Nanobody design against an IS110-like transposase protein

Target, a transposase IS110-like N-terminal domain-containing protein from Bacillota (possibly one domain of it): MEILIERCCGLDVHKKSITACIITPKGKEIRSFETLTRRLVDLVDWIKSERCSHVAMESTGDYWKPIYNLLELEDVKPIVVNAQHIKAVPGEKRM

Starting nanobody, numbered sequentially along the chain rather than by an antibody scheme: QVQLVESGGGLVRPGGSLRLSCAASGSSIDIVYMGWYRQAPGKQRELVARISLNGRTKYADSVKGRFTISRDNAKNAVYLQMNSLKPEDTAVYYCNAIEVLYGPVEYWGQGTQVTVSS

Structure prediction before any mutation:
Amino acid sequence: MEILIERCCGLDVHKKSITACIITPKGKEIRSFETLTRRLVDLVDWIKSERCSHVAMESTGDYWKPIYNLLELEDVKPIVVNAQHIKAVPGEKRM
Amino acid sequence: QVQLVESGGGLVRPGGSLRLSCAASGSSIDIVYMGWYRQAPGKQRELVARISLNGRTKYADSVKGRFTISRDNAKNAVYLQMNSLKPEDTAVYYCNAIEVLYGPVEYWGQGTQVTVSS
């Protein structure tokens, strides 16, 4: 049985964009979000709507902080990890 | 700098209604969350309702179905319609606003008294 976590989200955070991958029993979905306030709220809304139990993120610098703070305010406590732990997030090809 | 100005508090009988208003003034910083907390004497401040920039709401269980939060993003204003008020709703109600882009910054109003009494 290869179920890692039933509903999880991986975030690859850059200065101007976040690539998000949500994995559920139905499959894998990937979306990209600009790092504008309204778009970050859209990302949090998506994560909550999918009922993700775990969120992991990687970022260069401090770009992770705004989305981290939003998630924490929504009672979703993410883990900040290095690039090797979330390489599977498809939107991170050339960064 | 953001300043929050509340209005609409007062004295009302059980079963009555009040509408609280709060407007944010000052800088043009994007406010992600606006909401209402309340604090009764001798109790900790608790969340009553919160609304995001995109309109997603959260309510305390004790007020669901009775209170409705709404927001006007153009005015940076938040409203709390309180129906079917009960004596346990008596508290000072505080407007709250949160921006997160440069680290979480919370702004608080000075509070408005709501008293539900016969």

The site was mostly helical. On the target, hydrophobic Val41, Pro66, Leu70 and Leu73 lay alongside acidic Asp42, Asp45, Glu74 and Asp75, and all three binding loops of the nanobody (CDR1, CDR2 and CDR3) reached this surface. Structures and outcomes alike were computed, with no experiment behind them. Each trial altered the working design, meaning the best one so far.

1. Entry for valine in place of Asn54 and leucine in place of Lys58, both in CDR2. Predicted outcome: loss of affinity. Asn54 had packed against target Val41 and hydrogen-bonded to target Asp42, while Lys58 had formed a salt bridge with target Asp75. Neither replacement side chain could make such polar bonds, but the variant gave no reliable pose to inspect.

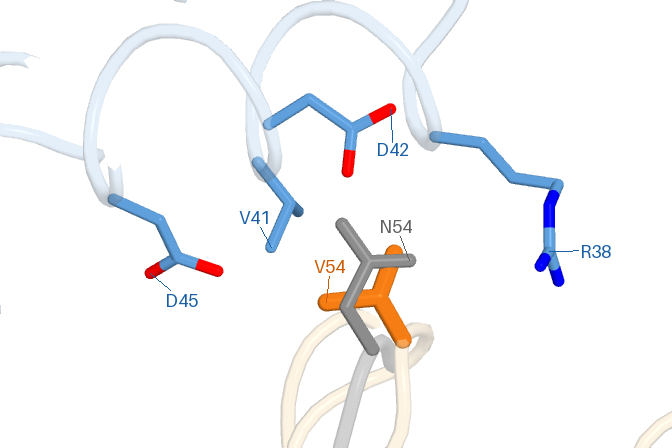
Valine (orange) in place of Asn54 (gray), with target Arg38, Val41, Asp42 and Asp45 in blue. Dashes in these pictures mark polar contacts in a single prediction; a bond that most other predictions lack is treated as absent in the text.

2. Relative to the working design, a variant with alanine in place of Val100 in CDR3 was predicted to bind about the same. Alanine rested against target Leu70 as valine had, suggesting that a smaller side chain sufficed. The swap was not kept.

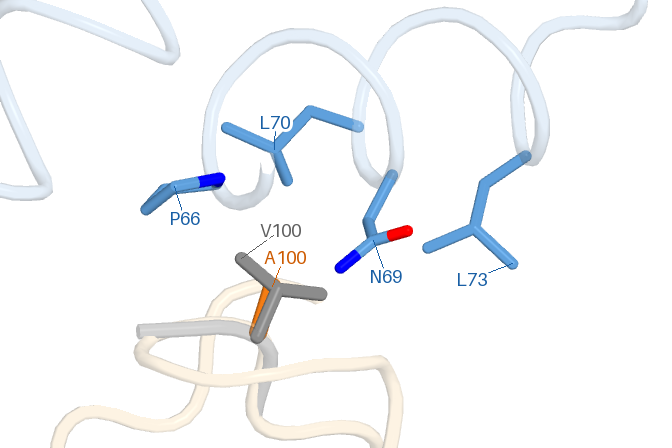
Alanine in place of Val100, with target Pro66, Asn69, Leu70 and Leu73.

3. A look at asparagine in place of Lys58 (CDR2) and tyrosine in place of Leu101 (CDR3) showed little movement in predicted binding. Tyrosine took over leucine's packing against target Pro66. The salt bridge to target Asp75 disappeared, so it seemed dispensable, unless the tyrosine compensated. Neither swap was kept.

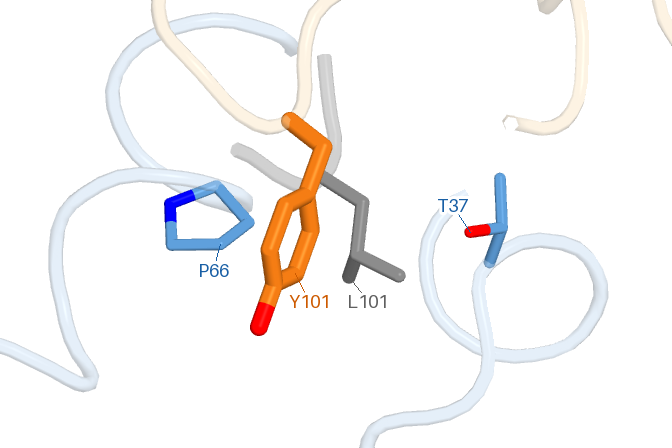
Tyrosine in place of Leu101, with target Thr37 and Pro66.

4. In this trial, asparagine in place of Ser52 in CDR2 rendered the modelled binder far stickier toward the target. Serine had only grazed target Val41, whereas the longer asparagine hydrogen-bonded to target Asp45. An amide donor reaching a carboxylate was a plausible source of the gain. Nearby, binder Val32 gained packing against target Val41, binder Asn54 lost it, and binder Leu53 left target Arg38. This became the working design.

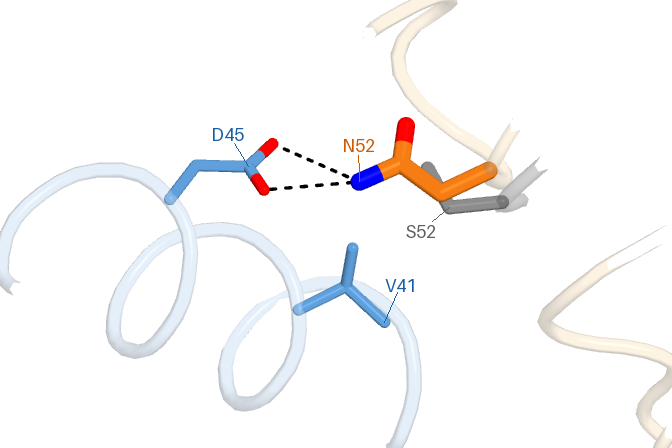
Asparagine in place of Ser52, with target Val41 and Asp45.

5. The variant with glutamate in place of Asn54 and asparagine in place of Lys58 was expected to bind far more weakly than the working design. Asn54 had by now been hydrogen-bonding to target Asp42 and Asp45, while Lys58 only brushed target Asp75. No dependable pose emerged. Since Asn58 had been tolerated in trial 3, the likelier cause was glutamate, a negative charge facing acidic partners.

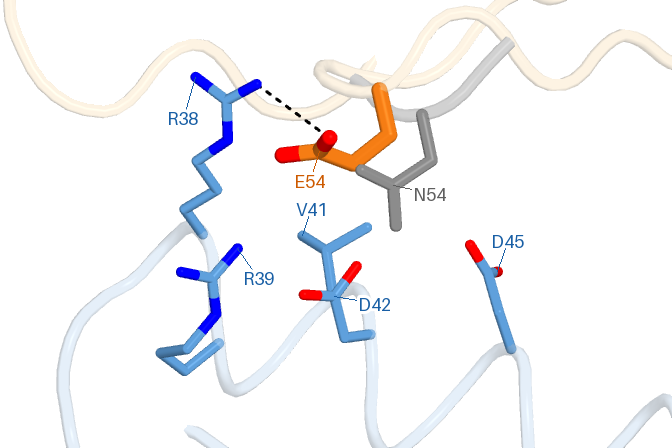
Glutamate in place of Asn54, with target Arg38, Val41, Asp42 and Asp45.

6. Summary for isoleucine in place of Asp30 (CDR1) and glutamate in place of Asn54: a large predicted setback. Asp30 had lain against target Thr37, and again the variant could not be placed with confidence. Glutamate at position 54 was common to this trial and the previous one, which supported charge repulsion without clearing the isoleucine.

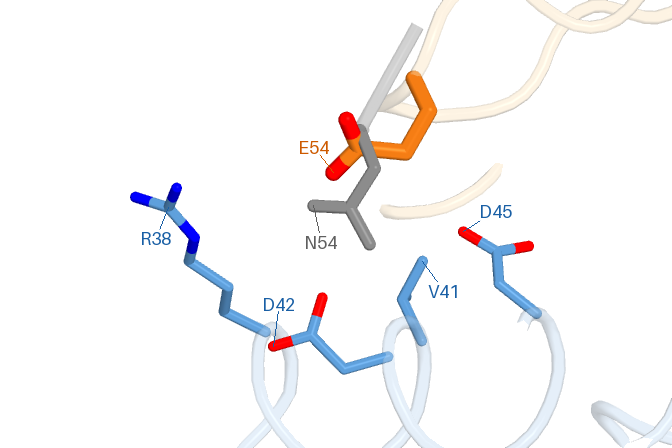
Glutamate in place of Asn54, shown with target Arg38, Val41, Asp42 and Asp45.

7. Entry for isoleucine in place of Asn54 and alanine in place of Gly103 (CDR3). Predicted outcome: a large loss of affinity. Isoleucine packed against target Val41 and Asp45 but could not replace asparagine's hydrogen bonds. Binder Asn52 also lost its bond to target Asp45, and binder Arg56 its salt bridge to target Glu74. Position 103 skimmed target Asn69 either way, so the disrupted CDR2 network seemed the better explanation.

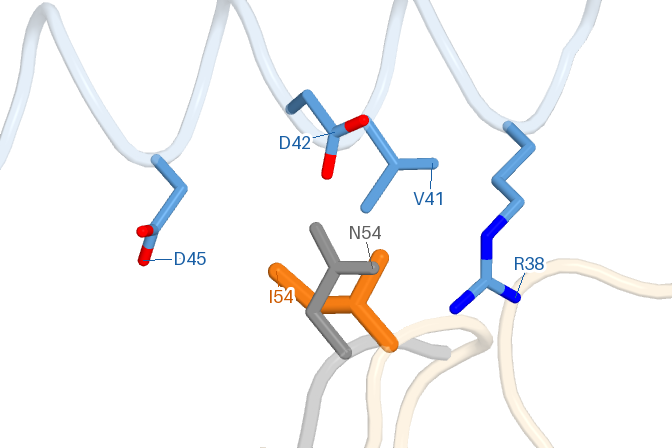
Isoleucine in place of Asn54, with target Arg38, Val41, Asp42 and Asp45.

8. Relative to the working design, a variant with proline in place of Val32 (CDR1) and threonine in place of Pro104 (CDR3) was predicted to bind better. Pro32 stayed against target Leu70 and traded target Val41 for Thr37, and its ring may have steadied the loop. Thr104 barely reached target Asn69, where proline had packed. That target residue instead gained packing from binder Val100 and a backbone hydrogen bond from binder Leu101. Both swaps were carried forward, their shares unresolved by this trial.

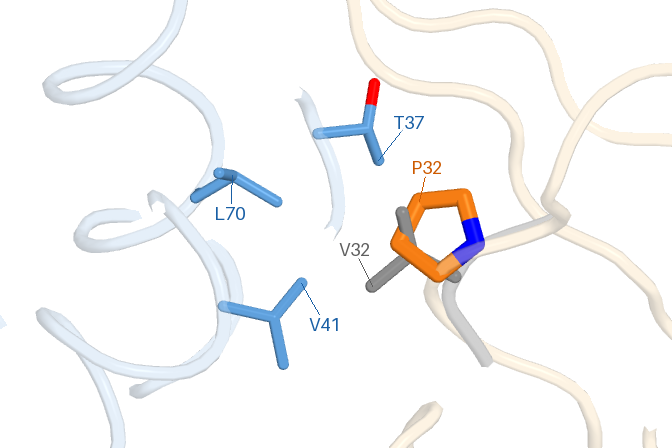
Proline in place of Val32, with target Thr37, Val41 and Leu70.

9. A look at arginine in place of Tyr33 (CDR1) and glutamate in place of Arg56 (CDR2) showed severely impaired predicted binding. Arg33 stayed against target Leu73 and replaced tyrosine's packing and hydrogen bond at target Glu74 with a salt bridge. Arg56 had paired with target Asp45 and Glu74; glutamate put a like charge beside both, although it paired with target Lys48. The new salt bridges apparently did not offset what was lost.

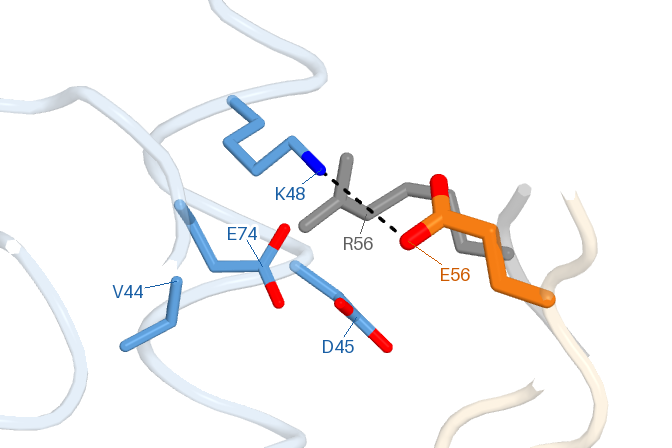
Glutamate in place of Arg56, with target Val44, Asp45, Lys48 and Glu74.

10. In this trial, leucine in place of Asn54 and arginine in place of Ile98 (CDR3) rendered the modelled binder far less sticky. Leucine lay against target Arg38, Val41 and Asp42 but gave up the hydrogen bonds to the aspartates. Arg98 packed against target Leu73 as isoleucine had. Packing again seemed a poor substitute for polar bonds at position 54, though the arginine may have contributed.

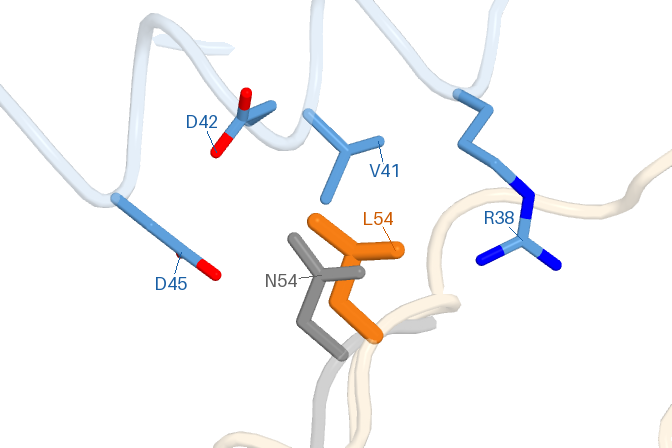
Leucine in place of Asn54, with target Arg38, Val41, Asp42 and Asp45.

11. The variant with isoleucine in place of Tyr33 and glutamate in place of Arg56 was expected to bind about as tightly as the working design. Glu56 again forfeited arginine's salt bridges and sat near target Asp45. Ile33 lost tyrosine's hydrogen bond but added packing against target Leu70, while binder Arg50 and Asn52 gained polar bonds to target Asp75 and Glu74, respectively. These may have compensated; either way, Glu56 alone did not account for trial 9. Neither swap was kept.

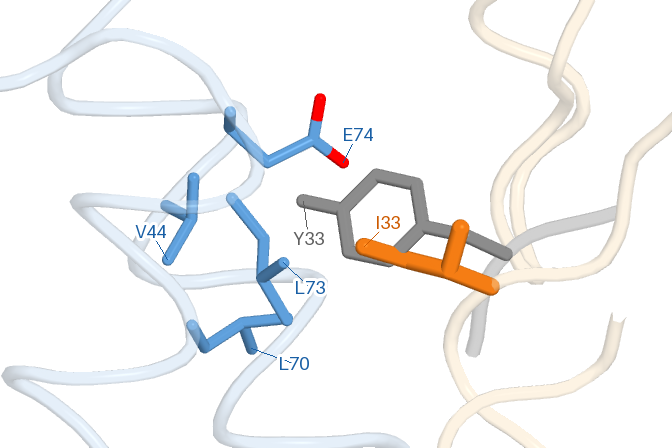
Isoleucine in place of Tyr33, with target Val44, Leu70, Leu73 and Glu74.

12. Summary for phenylalanine in place of Tyr102 in CDR3: a neutral change in predicted binding. Both rings packed against target Asp62, Lys65 and Pro66, and the backbone hydrogen bond to target Asn69 persisted. The hydroxyl appeared unnecessary, but tyrosine stayed.

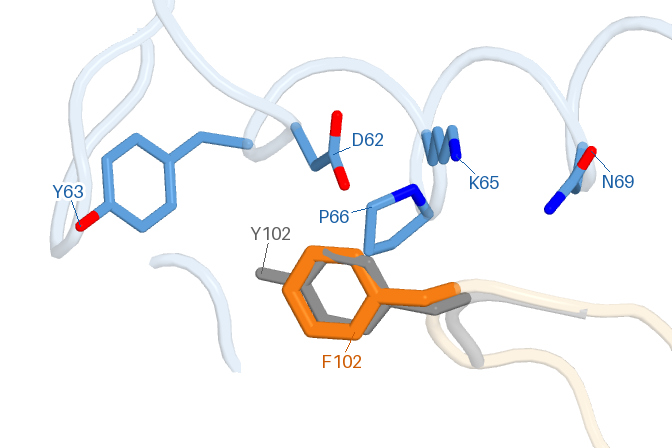
Phenylalanine in place of Tyr102, with target Asp62, Tyr63, Lys65, Pro66 and Asn69.

13. Entry for histidine in place of Tyr33 and glutamine in place of Val100. Predicted outcome: a large loss of affinity. Histidine kept the hydrogen bond to target Glu74 but no longer packed against it, while glutamine retained valine's contacts with target Asn69 and Leu70. Binder Tyr102 lost its packing against target Asp62 and Lys65. More polar side chains may have suited the target's leucines poorly, but neither swap was isolated.

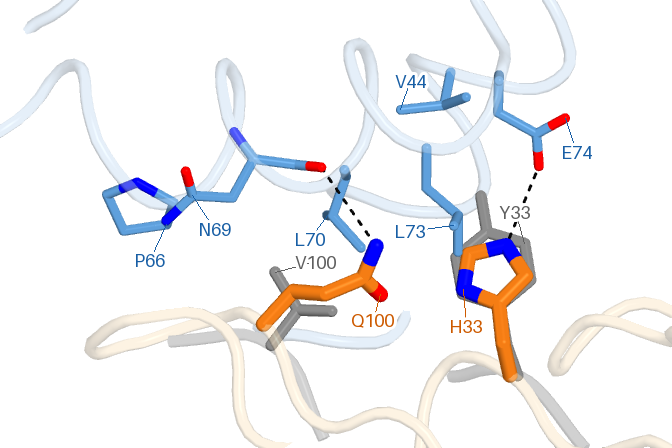
Glutamine in place of Val100 and histidine in place of Tyr33, with target Asn69, Leu70, Leu73 and Glu74.

14. Relative to the working design, a variant with alanine in place of Arg56 and isoleucine in place of Leu101 was predicted to bind worse. Alanine could not form the salt bridges to target Asp45 and Glu74. Ile101 lacked the backbone hydrogen bond to target Asn69, and binder Tyr102 came away from target Asp62, Lys65 and Pro66. Either loop could have caused the decline.

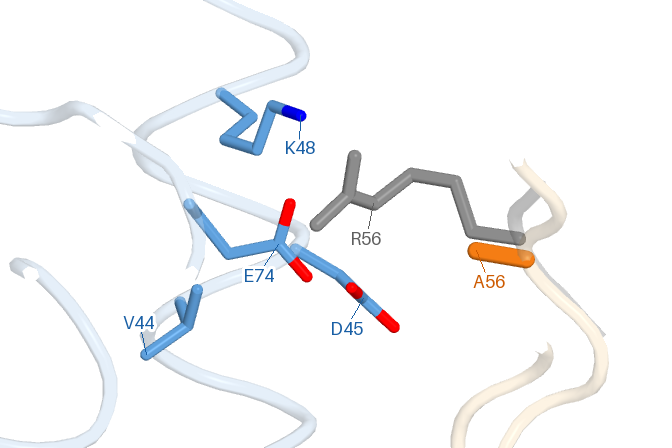
Alanine in place of Arg56, with target Val44, Asp45, Lys48 and Glu74.

15. A look at proline in place of Thr104, a return to the starting residue, showed little movement in predicted binding. Proline regained its packing against target Asn69, while binder Leu101 lost its backbone bond there and binder Tyr102 left target Asp62 and Lys65. Those same losses were therefore unlikely to explain trials 10 and 13 alone. The result also pointed to Pro32 as the useful swap in trial 8. Threonine stayed.

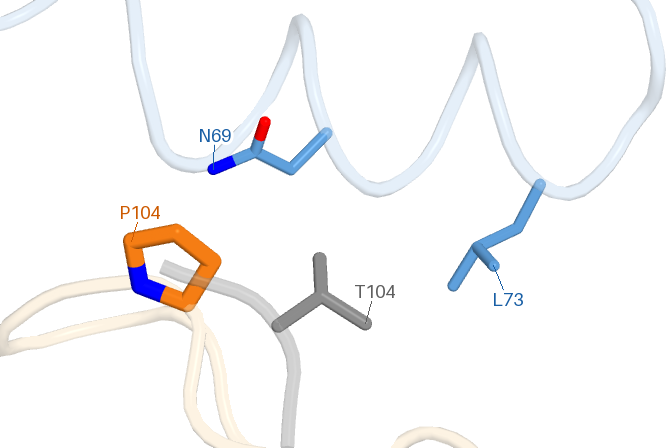
Proline in place of Thr104, with target Asn69 and Leu73.

16. In this trial, aspartate in place of Leu101 and histidine in place of Glu106, both in CDR3, rendered the modelled binder stickier. Asp101 kept the backbone hydrogen bond to target Asn69. Glu106 had made no lasting contact, and histidine only grazed target Leu73. Binder Thr104 gained packing against that leucine, while binder Arg50 lost a hydrogen bond to its backbone. These shifts did not clearly explain the gain. Both swaps entered the working design.

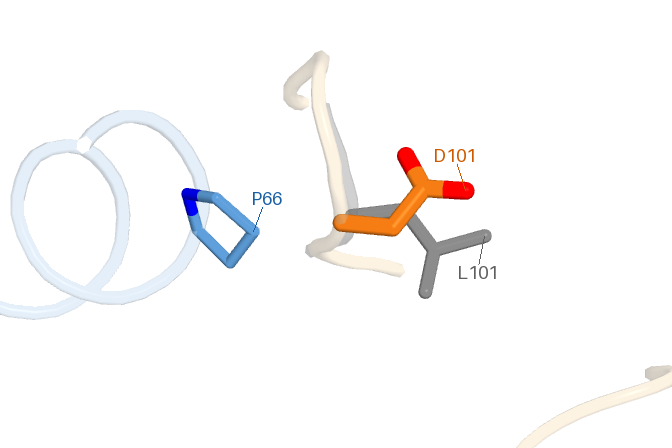
Aspartate in place of Leu101, with target Pro66.

17. The variant with glycine in place of Ile29 (CDR1) and phenylalanine in place of Tyr102 was expected to bind about as tightly as the working design. Glycine gave up only a marginal contact with target Thr37. Phenylalanine matched tyrosine against target Asp62, Tyr63, Lys65 and Pro66, again suggesting that the ring sufficed. Neither swap was kept.

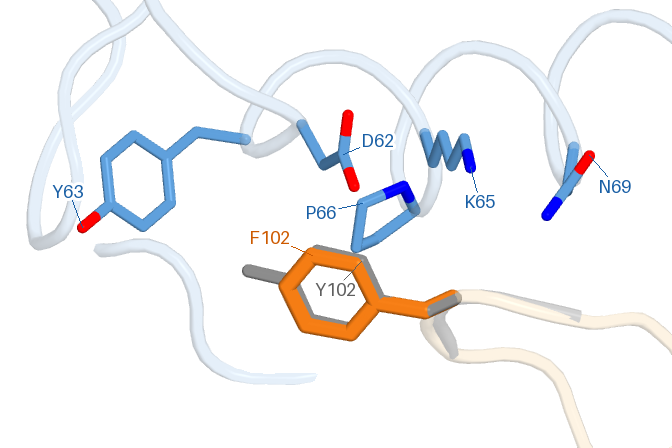
Phenylalanine in place of Tyr102, shown with target Asp62, Tyr63, Lys65, Pro66 and Asn69.

18. Summary for leucine in place of Arg50 and glutamine in place of Asn54, both in CDR2: a large predicted setback. Arg50 had only brushed target Leu73, and leucine made no stable contact. Glutamine packed against target Val41 and Asp42 and kept the hydrogen bond to Asp42, but lost the one to target Asp45. Its extra methylene may have misplaced the amide, although a cost from Leu50 could not be excluded.

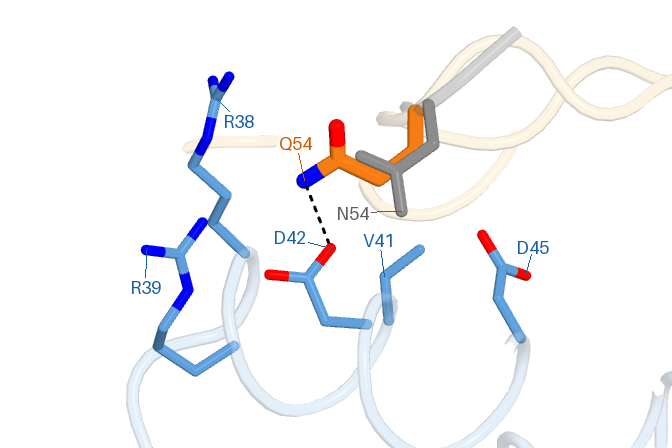
Glutamine in place of Asn54, with target Arg38, Val41, Asp42 and Asp45.

The best design came from trial 16 and differed from the start by Pro32, Asn52, Asp101, Thr104 and His106. It was predicted to bind far better than the starting nanobody, with a confidently modelled interface.

Final sequence: QVQLVESGGGLVRPGGSLRLSCAASGSSIDIPYMGWYRQAPGKQRELVARINLNGRTKYADSVKGRFTISRDNAKNAVYLQMNSLKPEDTAVYYCNAIEVDYGTVHYWGQGTQVTVSS

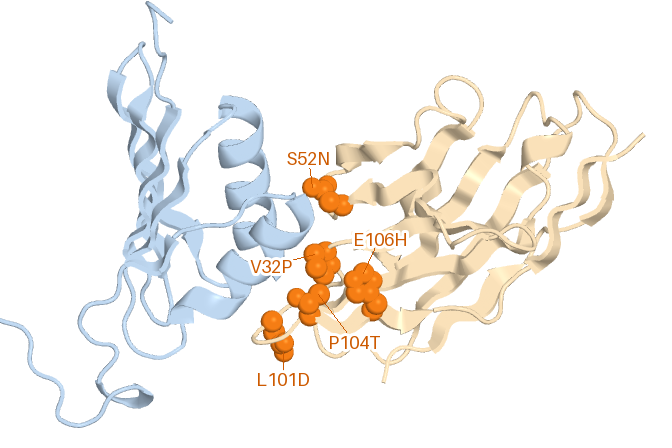
The whole final complex, with the target pale blue, the binder pale orange and side chains that differ from the start as orange spheres.

For this target, the predictions favored short, neutral hydrogen-bond donors in CDR2: binder Asn52 facing target Asp45, and binder Asn54 spanning target Asp42 and Asp45. Asn52 was the only single swap to bring a large gain. Binder Arg56 added salt bridges to target Asp45 and Glu74, though its loss was tolerated alongside Ile33.

Around target Leu70 and Leu73, the predictions favored largely nonpolar packing from binder Pro32, Tyr33, Ile98 and Val100, with alanine also tolerated at position 100. At binder position 102, either tyrosine or phenylalanine covered the patch around target Pro66, while the CDR3 backbone bonded to target Asn69. Binder Asp101 and His106 were supported only as a pair.

The predictions disfavored the combinations that put arginine or histidine at binder position 33, and Ala56 together with Ile101. The most consistent thing to avoid was replacing binder Asn54: every variant with a hydrophobic, acidic or longer amide side chain there fared worse, although each also carried a second swap.